Designing a minibinder against TsaE

The target is TsaE, a bacterial protein that helps make the tRNA modification threonylcarbamoyladenosine. The site lies where its N-terminal strand and first helix meet strands near its C-terminus, and the binder is a helical miniprotein of 67 residues.

Target sequence: MEWTSNSPDETRFLGTQLLRDFPELKVICLYGSLGSGKTCFVKGIGEALGIEAGLIKSPTFTHLFEYQTKVRILYHFDFYRQEELGSFDWDWWNELLGRDNDLLVVEWADRIFSYLPENRLDVRFISGKNQERKLEFKFLP

Starting binder: MVLKMSLKGENFEERKAELQKQFDEYKKEYEEAKAKGEVTEEDEANFRFFKRFYRGQMADFERLINQ

Predicted structure:
Amino acid sequence: MEWTSNSPDETRFLGTQLLRDFPELKVICLYGSLGSGKTCFVKGIGEALGIEAGLIKSPTFTHLFEYQTKVRILYHFDFYRQEELGSFDWDWWNELLGRDNDLLVVEWADRIFSYLPENRLDVRFISGKNQERKLEFKFLP
Amino acid sequence: MVLKMSLKGENFEERKAELQKQFDEYKKEYEEAKAKGEVTEEDEANFRFFKRFYRGQMADFERLINQ
Repeated sequence: MEWTSNSPDETRFLGTQLLRDFPELKVICLYGSLGSGKTCFVKGIGEALGIEAGLIKSPTFTHLFEYQTKVRILYHFDFYRQEELGSFDWDWWNELLGRDNDLLVVEWADRIFSYLPENRLDVRFISGKNQERKLEFKFLP
Repeated sequence: MVLKMSLKGENFEERKAELQKQFDEYKKEYEEAKAKGEVTEEDEANFRFFKRFYRGQMADFERLINQ
């Protein structure tokens, strides 16, 4: 099922609502082109965890930002740059997947399909006209 | 004041009505497929997910409208 967003603020609000309604989510995978609204959506997720939206930055060049909250650690990954995948710590990645209190949000998750858990939420960002975005959600039980 | 950024360029009653129409169409398609025995366990899991998300968003729109 698709959701329509008409603004960056609405995209952020959908992220907040998602986490408020589904605090049990462990892995959220985001797909879409640069500028499609993925980071805006993550800002909304962060707000549900009590993180100020201004603190959440795109990790395209850093590959990862960690955000400690009272309840959980938010791991915000971006696998846009493939050249560092060979040196990435996949044992640590599997350890994170096994922890109960972590939330993993993964941009460019298609770059690491073989490492993704079966149980996850996939969100595809499809640009429309102007500021319109379509968000296609798929829950993988 | 809480709604300051959310209210610019937004009509929450219109957004609520649009979401309701979209979910009603999705629910109809799901129920028709289920009646034919054409839904998978994944389809059922997704329907439960979307119904829960929809109900949460409708409740949030009601709060925003009534502020």

All structures and effects on binding described here are computed, not measured in a laboratory. Each trial alters the working design, meaning the best binder so far.

Trial 1. Binder Lys4, in the N-terminal loop, has no consistent contact with the target. Does Lys4Arg affect binding? Prediction: it doesn't appear to. The binder settles a little differently, with Arg4 just grazing the target's Glu10, apparently too lightly to matter. The starting binder remains the working design.

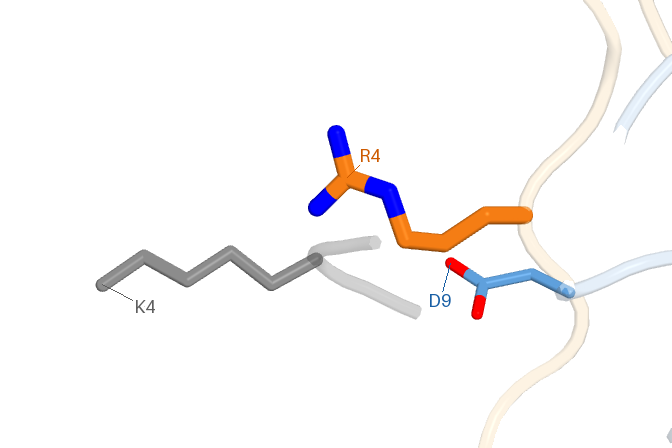
Lys4Arg near target Asp9, with the old binder overlaid on the new pose; in the close-ups, old side chains are gray, new ones orange and target residues blue. These views use one predicted model apiece and draw its polar contacts as dashes; some don't hold up in repeat predictions, and the text doesn't count them.

Trial 2. Arg52, in the binder's second helix, forms a salt bridge with target Glu24, hydrogen bonds to the Asp21 backbone and rests against Phe22. Does the binder bind better with Arg52Glu? Prediction: no, far worse. The variant cannot be placed reliably and is dropped. A negative charge facing this acidic loop probably turns attraction into repulsion.

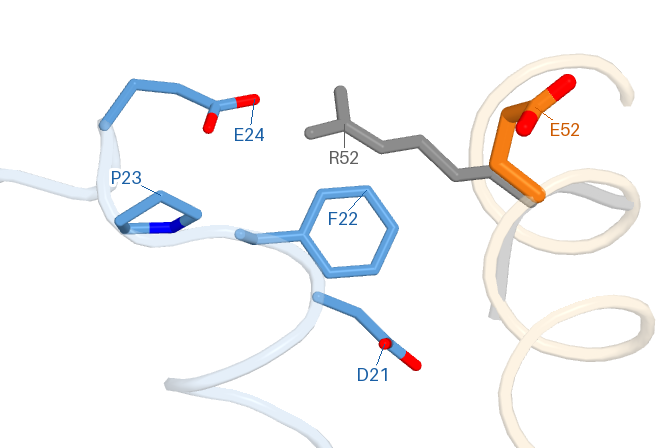
Arg52Glu overlaid on the earlier pose, beside target Asp21, Phe22 and Glu24.

Trial 3. Phe50, in the same helix, lies against target Met1 and Phe137. Would Phe50Ala make the binder better? Prediction: probably, yes. Ala50 retains Met1, while binder Phe49 takes up the contact with Phe137 and binder Phe53 reaches target Leu14. Removing a bulky ring may let its neighbors seat more fully. The change is kept.

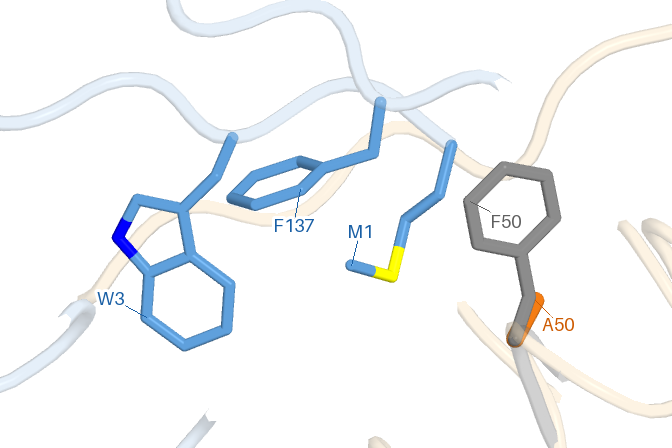
Phe50Ala with target Met1, Trp3 and Phe137.

Trial 4. Binder Asn46, also in the second helix, touches target Phe139 and hydrogen bonds to its backbone. How does Asn46Arg compare with the working design in affinity? Prediction: it falls far short. No dependable binding arrangement emerges, and Asn46 stays. Arginine may be too long for that backbone bond, and it brings positive charge toward target Lys138.

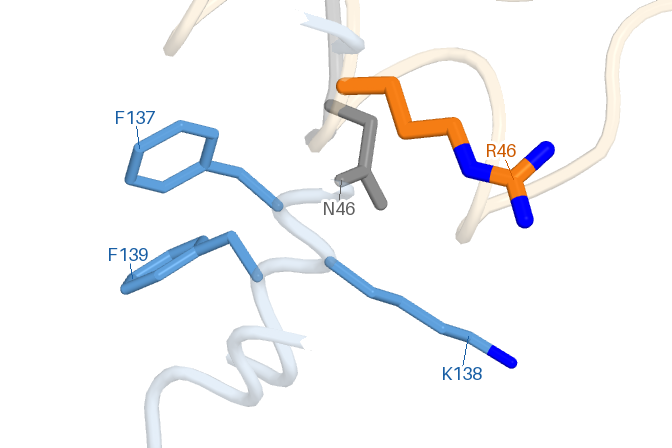
Asn46Arg overlaid on the earlier pose, beside target Phe137, Lys138 and Phe139.

Trial 5. Leu19, in the binder's first helix, touches target Trp3, while Glu42, in the second, forms a salt bridge with target Lys138. Do Leu19Tyr and Glu42Gln together affect binding? Prediction: they seem to, and binding weakens. Tyr19 adds target Leu14 and hydrogen bonds to Glu10 and the Thr4 backbone, while Gln42 trades the salt bridge for a bond to the Phe139 backbone. However, the binder moves, and its N-terminal loop loses contacts with target Met1 and Glu2. That may outweigh the gains, though neither change can be blamed alone. Both are dropped.

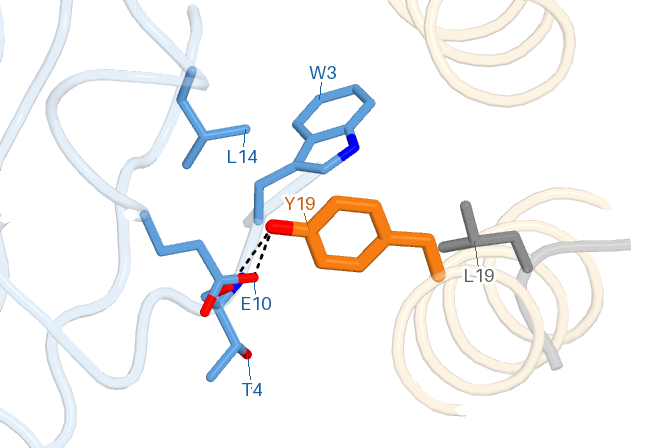
Leu19Tyr with target Trp3, Thr4, Glu10 and Leu14.

Trial 6. Binder Asn46 still holds the backbone of target Phe139. Does the binder bind better with Asn46Gln? Prediction: yes, better. Gln46 preserves the hydrogen bond and also leans on target Lys138. One extra methylene probably gives the neutral amide a more comfortable reach to this strand. Gln46 joins the working design.

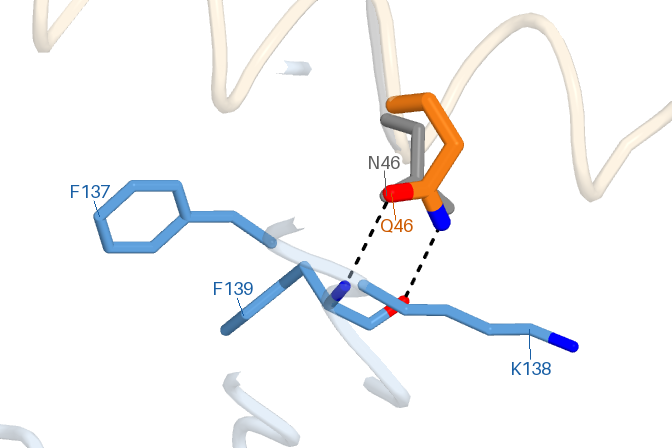
Asn46Gln with target Phe137, Lys138 and Phe139.

Trial 7. Leu7, in the binder's N-terminal loop, touches target Trp3 and Glu10. Would Leu7Phe make the binder better? Prediction: probably not; it looks unchanged. Phe7 meets only Trp3, and binder Leu19 loses its own contact with that residue. The ring seems to rearrange the packing without extending it, and Leu7 stays.

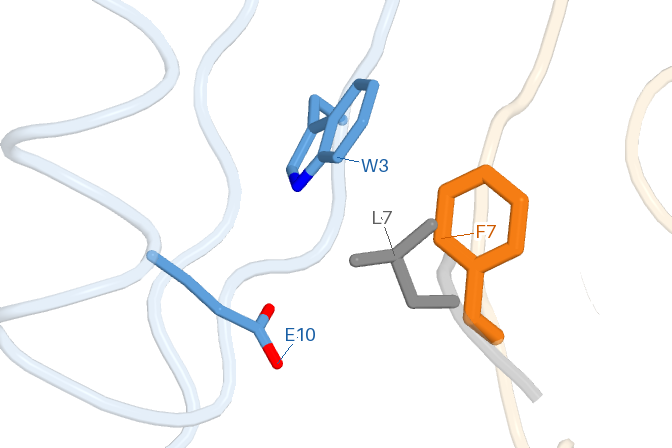
Leu7Phe with target Trp3 and Glu10.

Trial 8. Binder Val2, in the same loop, sits against target Met1 and Glu2. How does Val2Thr compare in affinity? Prediction: it matches the working design closely. Thr2 exchanges those contacts for a hydrogen bond to the Met1 backbone, apparently an even trade. It is not adopted.

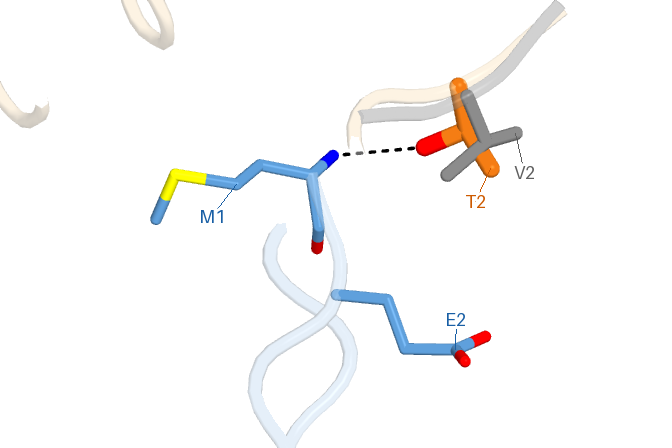
Val2Thr with target Met1 and Glu2.

Trial 9. Binder Leu3 touches target Met1 and pairs backbone to backbone with Glu2. Does Leu3Ile affect binding? Prediction: it doesn't appear to. The binder repositions, and Ile3 lands on target Thr16 and Arg20. The loop loses contacts with target Met1 and Glu2, but binder Gln22 picks up both residues, which may compensate. Leu3 stays.

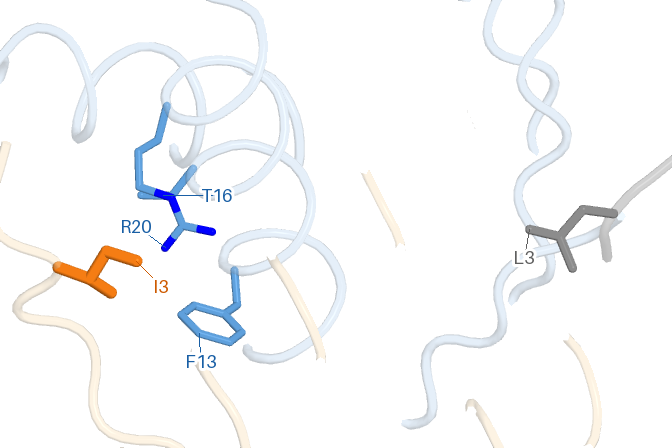
Leu3Ile with target Phe13, Thr16 and Arg20, the old binder overlaid on the new pose.

Trial 10. Binder Glu42 pairs its charge with target Lys138. Does the binder bind better with Glu42Tyr? Prediction: no, about the same. The salt bridge disappears and Tyr42 rests on target Leu140. Either the new contact makes up the loss or the bridge contributes little. Glu42 is retained.

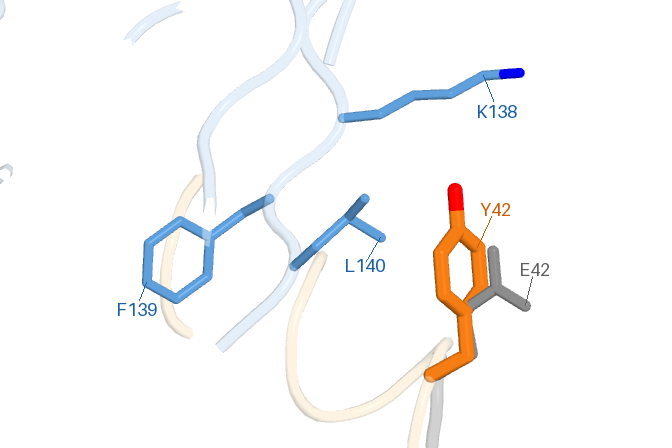
Glu42Tyr with target Lys138, Phe139 and Leu140.

Trial 11. Farther along the binder's second helix, Gln57 touches target Trp3, and Asp60 only brushes Phe13 and Gln17. Would Gln57Val with Asp60Thr make the binder better? Prediction: probably, yes. Val57 contacts target Trp3, Phe13 and Gln17, while Thr60 meets Phe13 and hydrogen bonds to Gln17. Binder Phe61 also reaches Phe13, and the binder's Gly56 backbone bonds to Gln17. Compact, less polar side chains plausibly suit this aromatic surface, though their separate contributions are unknown. Both are carried forward.

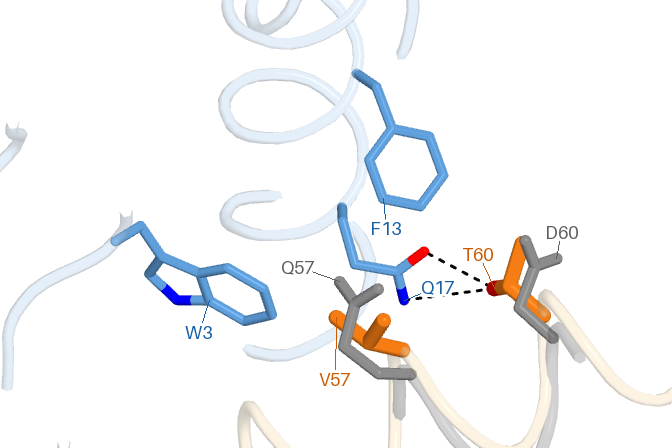
Gln57Val and Asp60Thr with target Trp3, Phe13 and Gln17.

Trial 12. Binder Val2 now touches just Met1 of the target. How does Val2Ile compare in affinity? Prediction: it is nearly level with the working design. Ile2 only skims target Met1 and Glu2, suggesting a peripheral position with little use for extra bulk. Val2 stays.

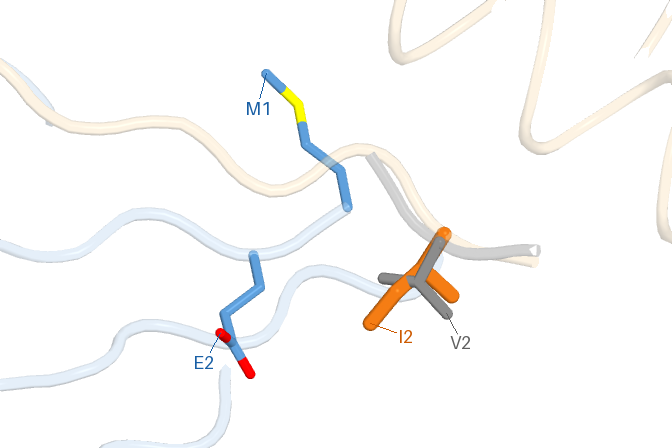
Val2Ile with target Met1 and Glu2.

Trial 13. Phe53, midway along the binder's second helix, nestles among target Met1, Gln17, Leu18, Phe22 and Phe137. Does Phe53Tyr affect binding? Prediction: it doesn't appear to. Tyr53 keeps these partners, adds target Trp3 and hydrogen bonds to the Leu14 backbone. The bond may only repay the cost of burying a hydroxyl. Phe53 is retained.

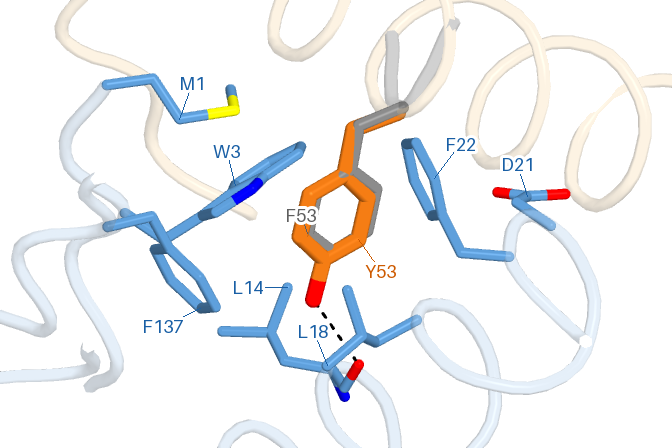
Phe53Tyr with target Met1, Trp3, Leu14, Leu18, Phe22 and Phe137.

Trial 14. Binder Phe49 contacts target Met1, Leu18, Phe22, Leu121, Phe137 and Phe139, and binder Ala50 touches Met1. Does the binder bind better with Phe49Leu and Ala50Leu? Prediction: no, worse. Leu49 reaches only Phe139, and Leu50 still meets only Met1. The binder also loses its links to target Lys138 through Glu42 and to Pro141 through Ala45. An underfilled pocket is a likely cause, but renewed bulk at position 50 could contribute. Neither change is kept.

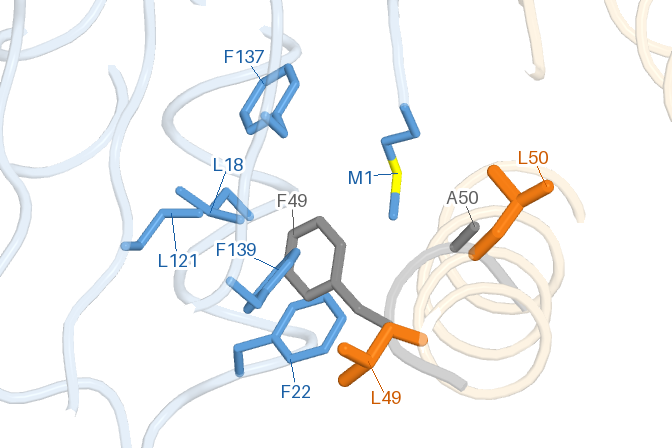
Phe49Leu and Ala50Leu with target Met1, Leu18, Phe22, Leu121, Phe137 and Phe139.

Trial 15. Binder Gln46 bonds to the backbone of target Phe139, and binder Phe53 sits in the hydrophobic patch around target Leu18. Would Gln46Ser with Phe53Gln make the binder better? Prediction: probably not; it looks much worse. The variant finds no trustworthy position on the target and is discarded. Serine may be too short to reach the strand and glutamine too polar for the patch, but the effects cannot be separated.

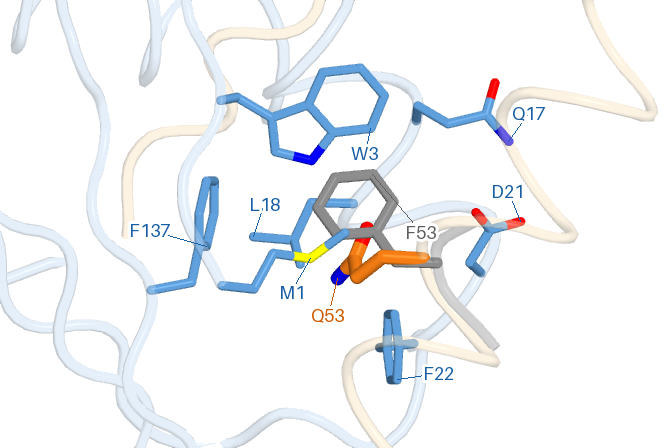
Phe53Gln overlaid on the earlier pose, among target Trp3, Leu18, Phe22 and Phe137.

Trial 16. In the current working design, binder Leu7 touches target Trp3, Glu10 and Phe13. How does Leu7Phe compare in affinity here? Prediction: it outperforms the working design. Phe7 keeps those contacts and adds target Leu14. Since trial 7, where the same change made no difference, the binder has acquired Val57 and Thr60, which may position the ring to cover more of the target's helix. Phe7 is adopted.

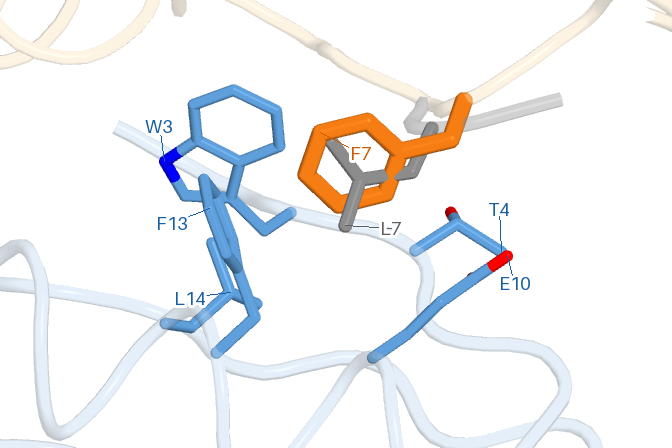
Leu7Phe with target Trp3, Glu10, Phe13 and Leu14.

Trial 17. Binder Phe53 still lies against target Met1, Gln17, Leu18, Phe22 and Phe137. Does Phe53Asp affect binding? Prediction: it seems to, and binding weakens greatly. The binder docks in another way altogether, with Asp53 against target Thr62. A short, charged side chain probably can neither fill the original hydrophobic patch nor tolerate burial there. The change is dropped.

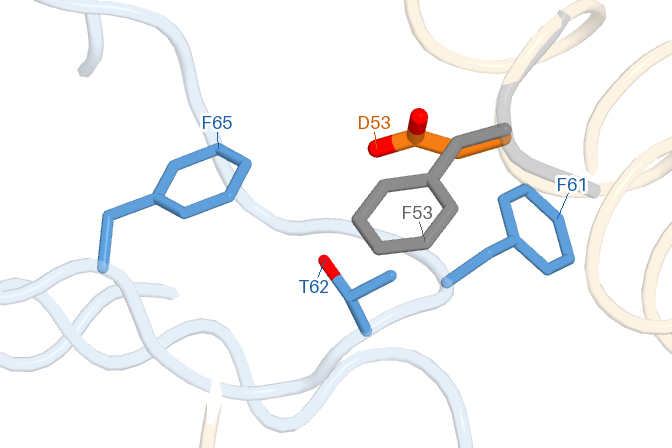
Phe53Asp near target Phe61, Thr62 and Phe65, with the old binder overlaid on the new pose.

Trial 18. Binder Glu42 still forms its salt bridge with target Lys138. Does the binder bind better with Glu42Arg? Prediction: no, about the same. Arg42 puts a positive charge near that lysine, and binder Gln46 loses contact with it, at no clear cost. Together with Glu42Tyr, this suggests the bridge is dispensable. Glu42 stays.

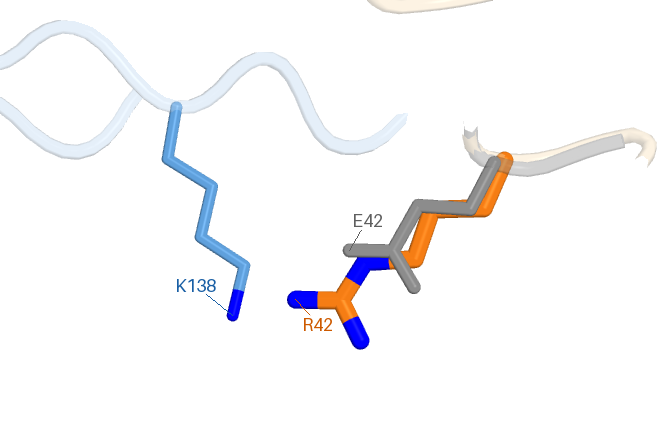
Glu42Arg with target Lys138.

Trial 19. Binder Arg52 engages target Glu24, Phe22 and the Asp21 backbone. Would Arg52Lys make the binder better? Prediction: probably not; it looks unchanged. Lys52 reproduces the salt bridge, the ring contact and the hydrogen bond, so a long, positive side chain seems to be what counts. Arg52 is retained.

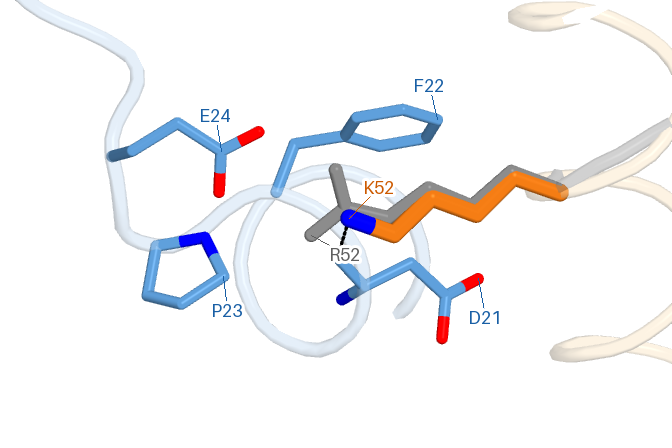
Arg52Lys with target Asp21, Phe22 and Glu24.

The best design overall is the one from trial 16, carrying Leu7Phe, Asn46Gln, Phe50Ala, Gln57Val and Asp60Thr. It is predicted to bind far better than the starting binder, with a confidently modelled interface.

Final binder: MVLKMSFKGENFEERKAELQKQFDEYKKEYEEAKAKGEVTEEDEAQFRFAKRFYRGVMATFERLINQ

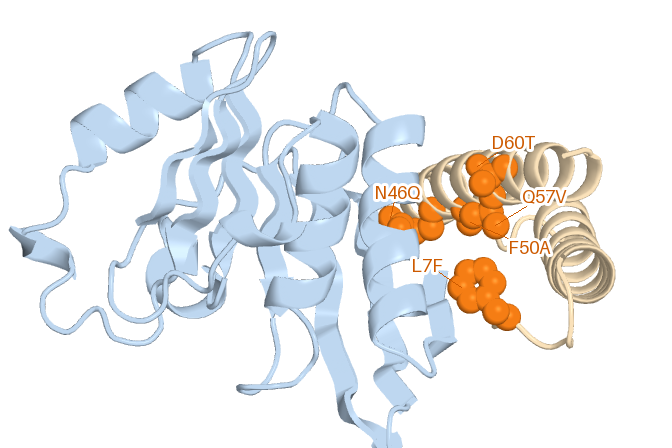
The final complex, with the target pale blue, the binder pale orange and side chains that differ from the start shown as orange spheres.

What does this target want from a binder? The predictions favor aromatic rings at binder positions 49 and 53, filling the hydrophobic patch around target Leu18, Phe22 and Phe137, with a small residue beside them at 50. Phenylalanine and tyrosine serve equally at 53, while the case for a ring at 49 rests on contacts and a paired change. Flanking this core, they favor a neutral amide at 46, preferably glutamine, to bond to the target's Phe139 backbone, and arginine or lysine at 52, facing target Glu24.

Around target Trp3, Phe13 and Gln17, the predictions favor valine at binder position 57 together with threonine at 60, and phenylalanine at 7 once that pair is present. Binder positions 2, 3, 4 and 42 tolerate the single changes tried without gaining from them. The choices to avoid are an acid at 52 or 53, arginine at 46 and a bulky ring at 50, along with the pairs Leu19Tyr with Glu42Gln, Phe49Leu with Ala50Leu, and Gln46Ser with Phe53Gln.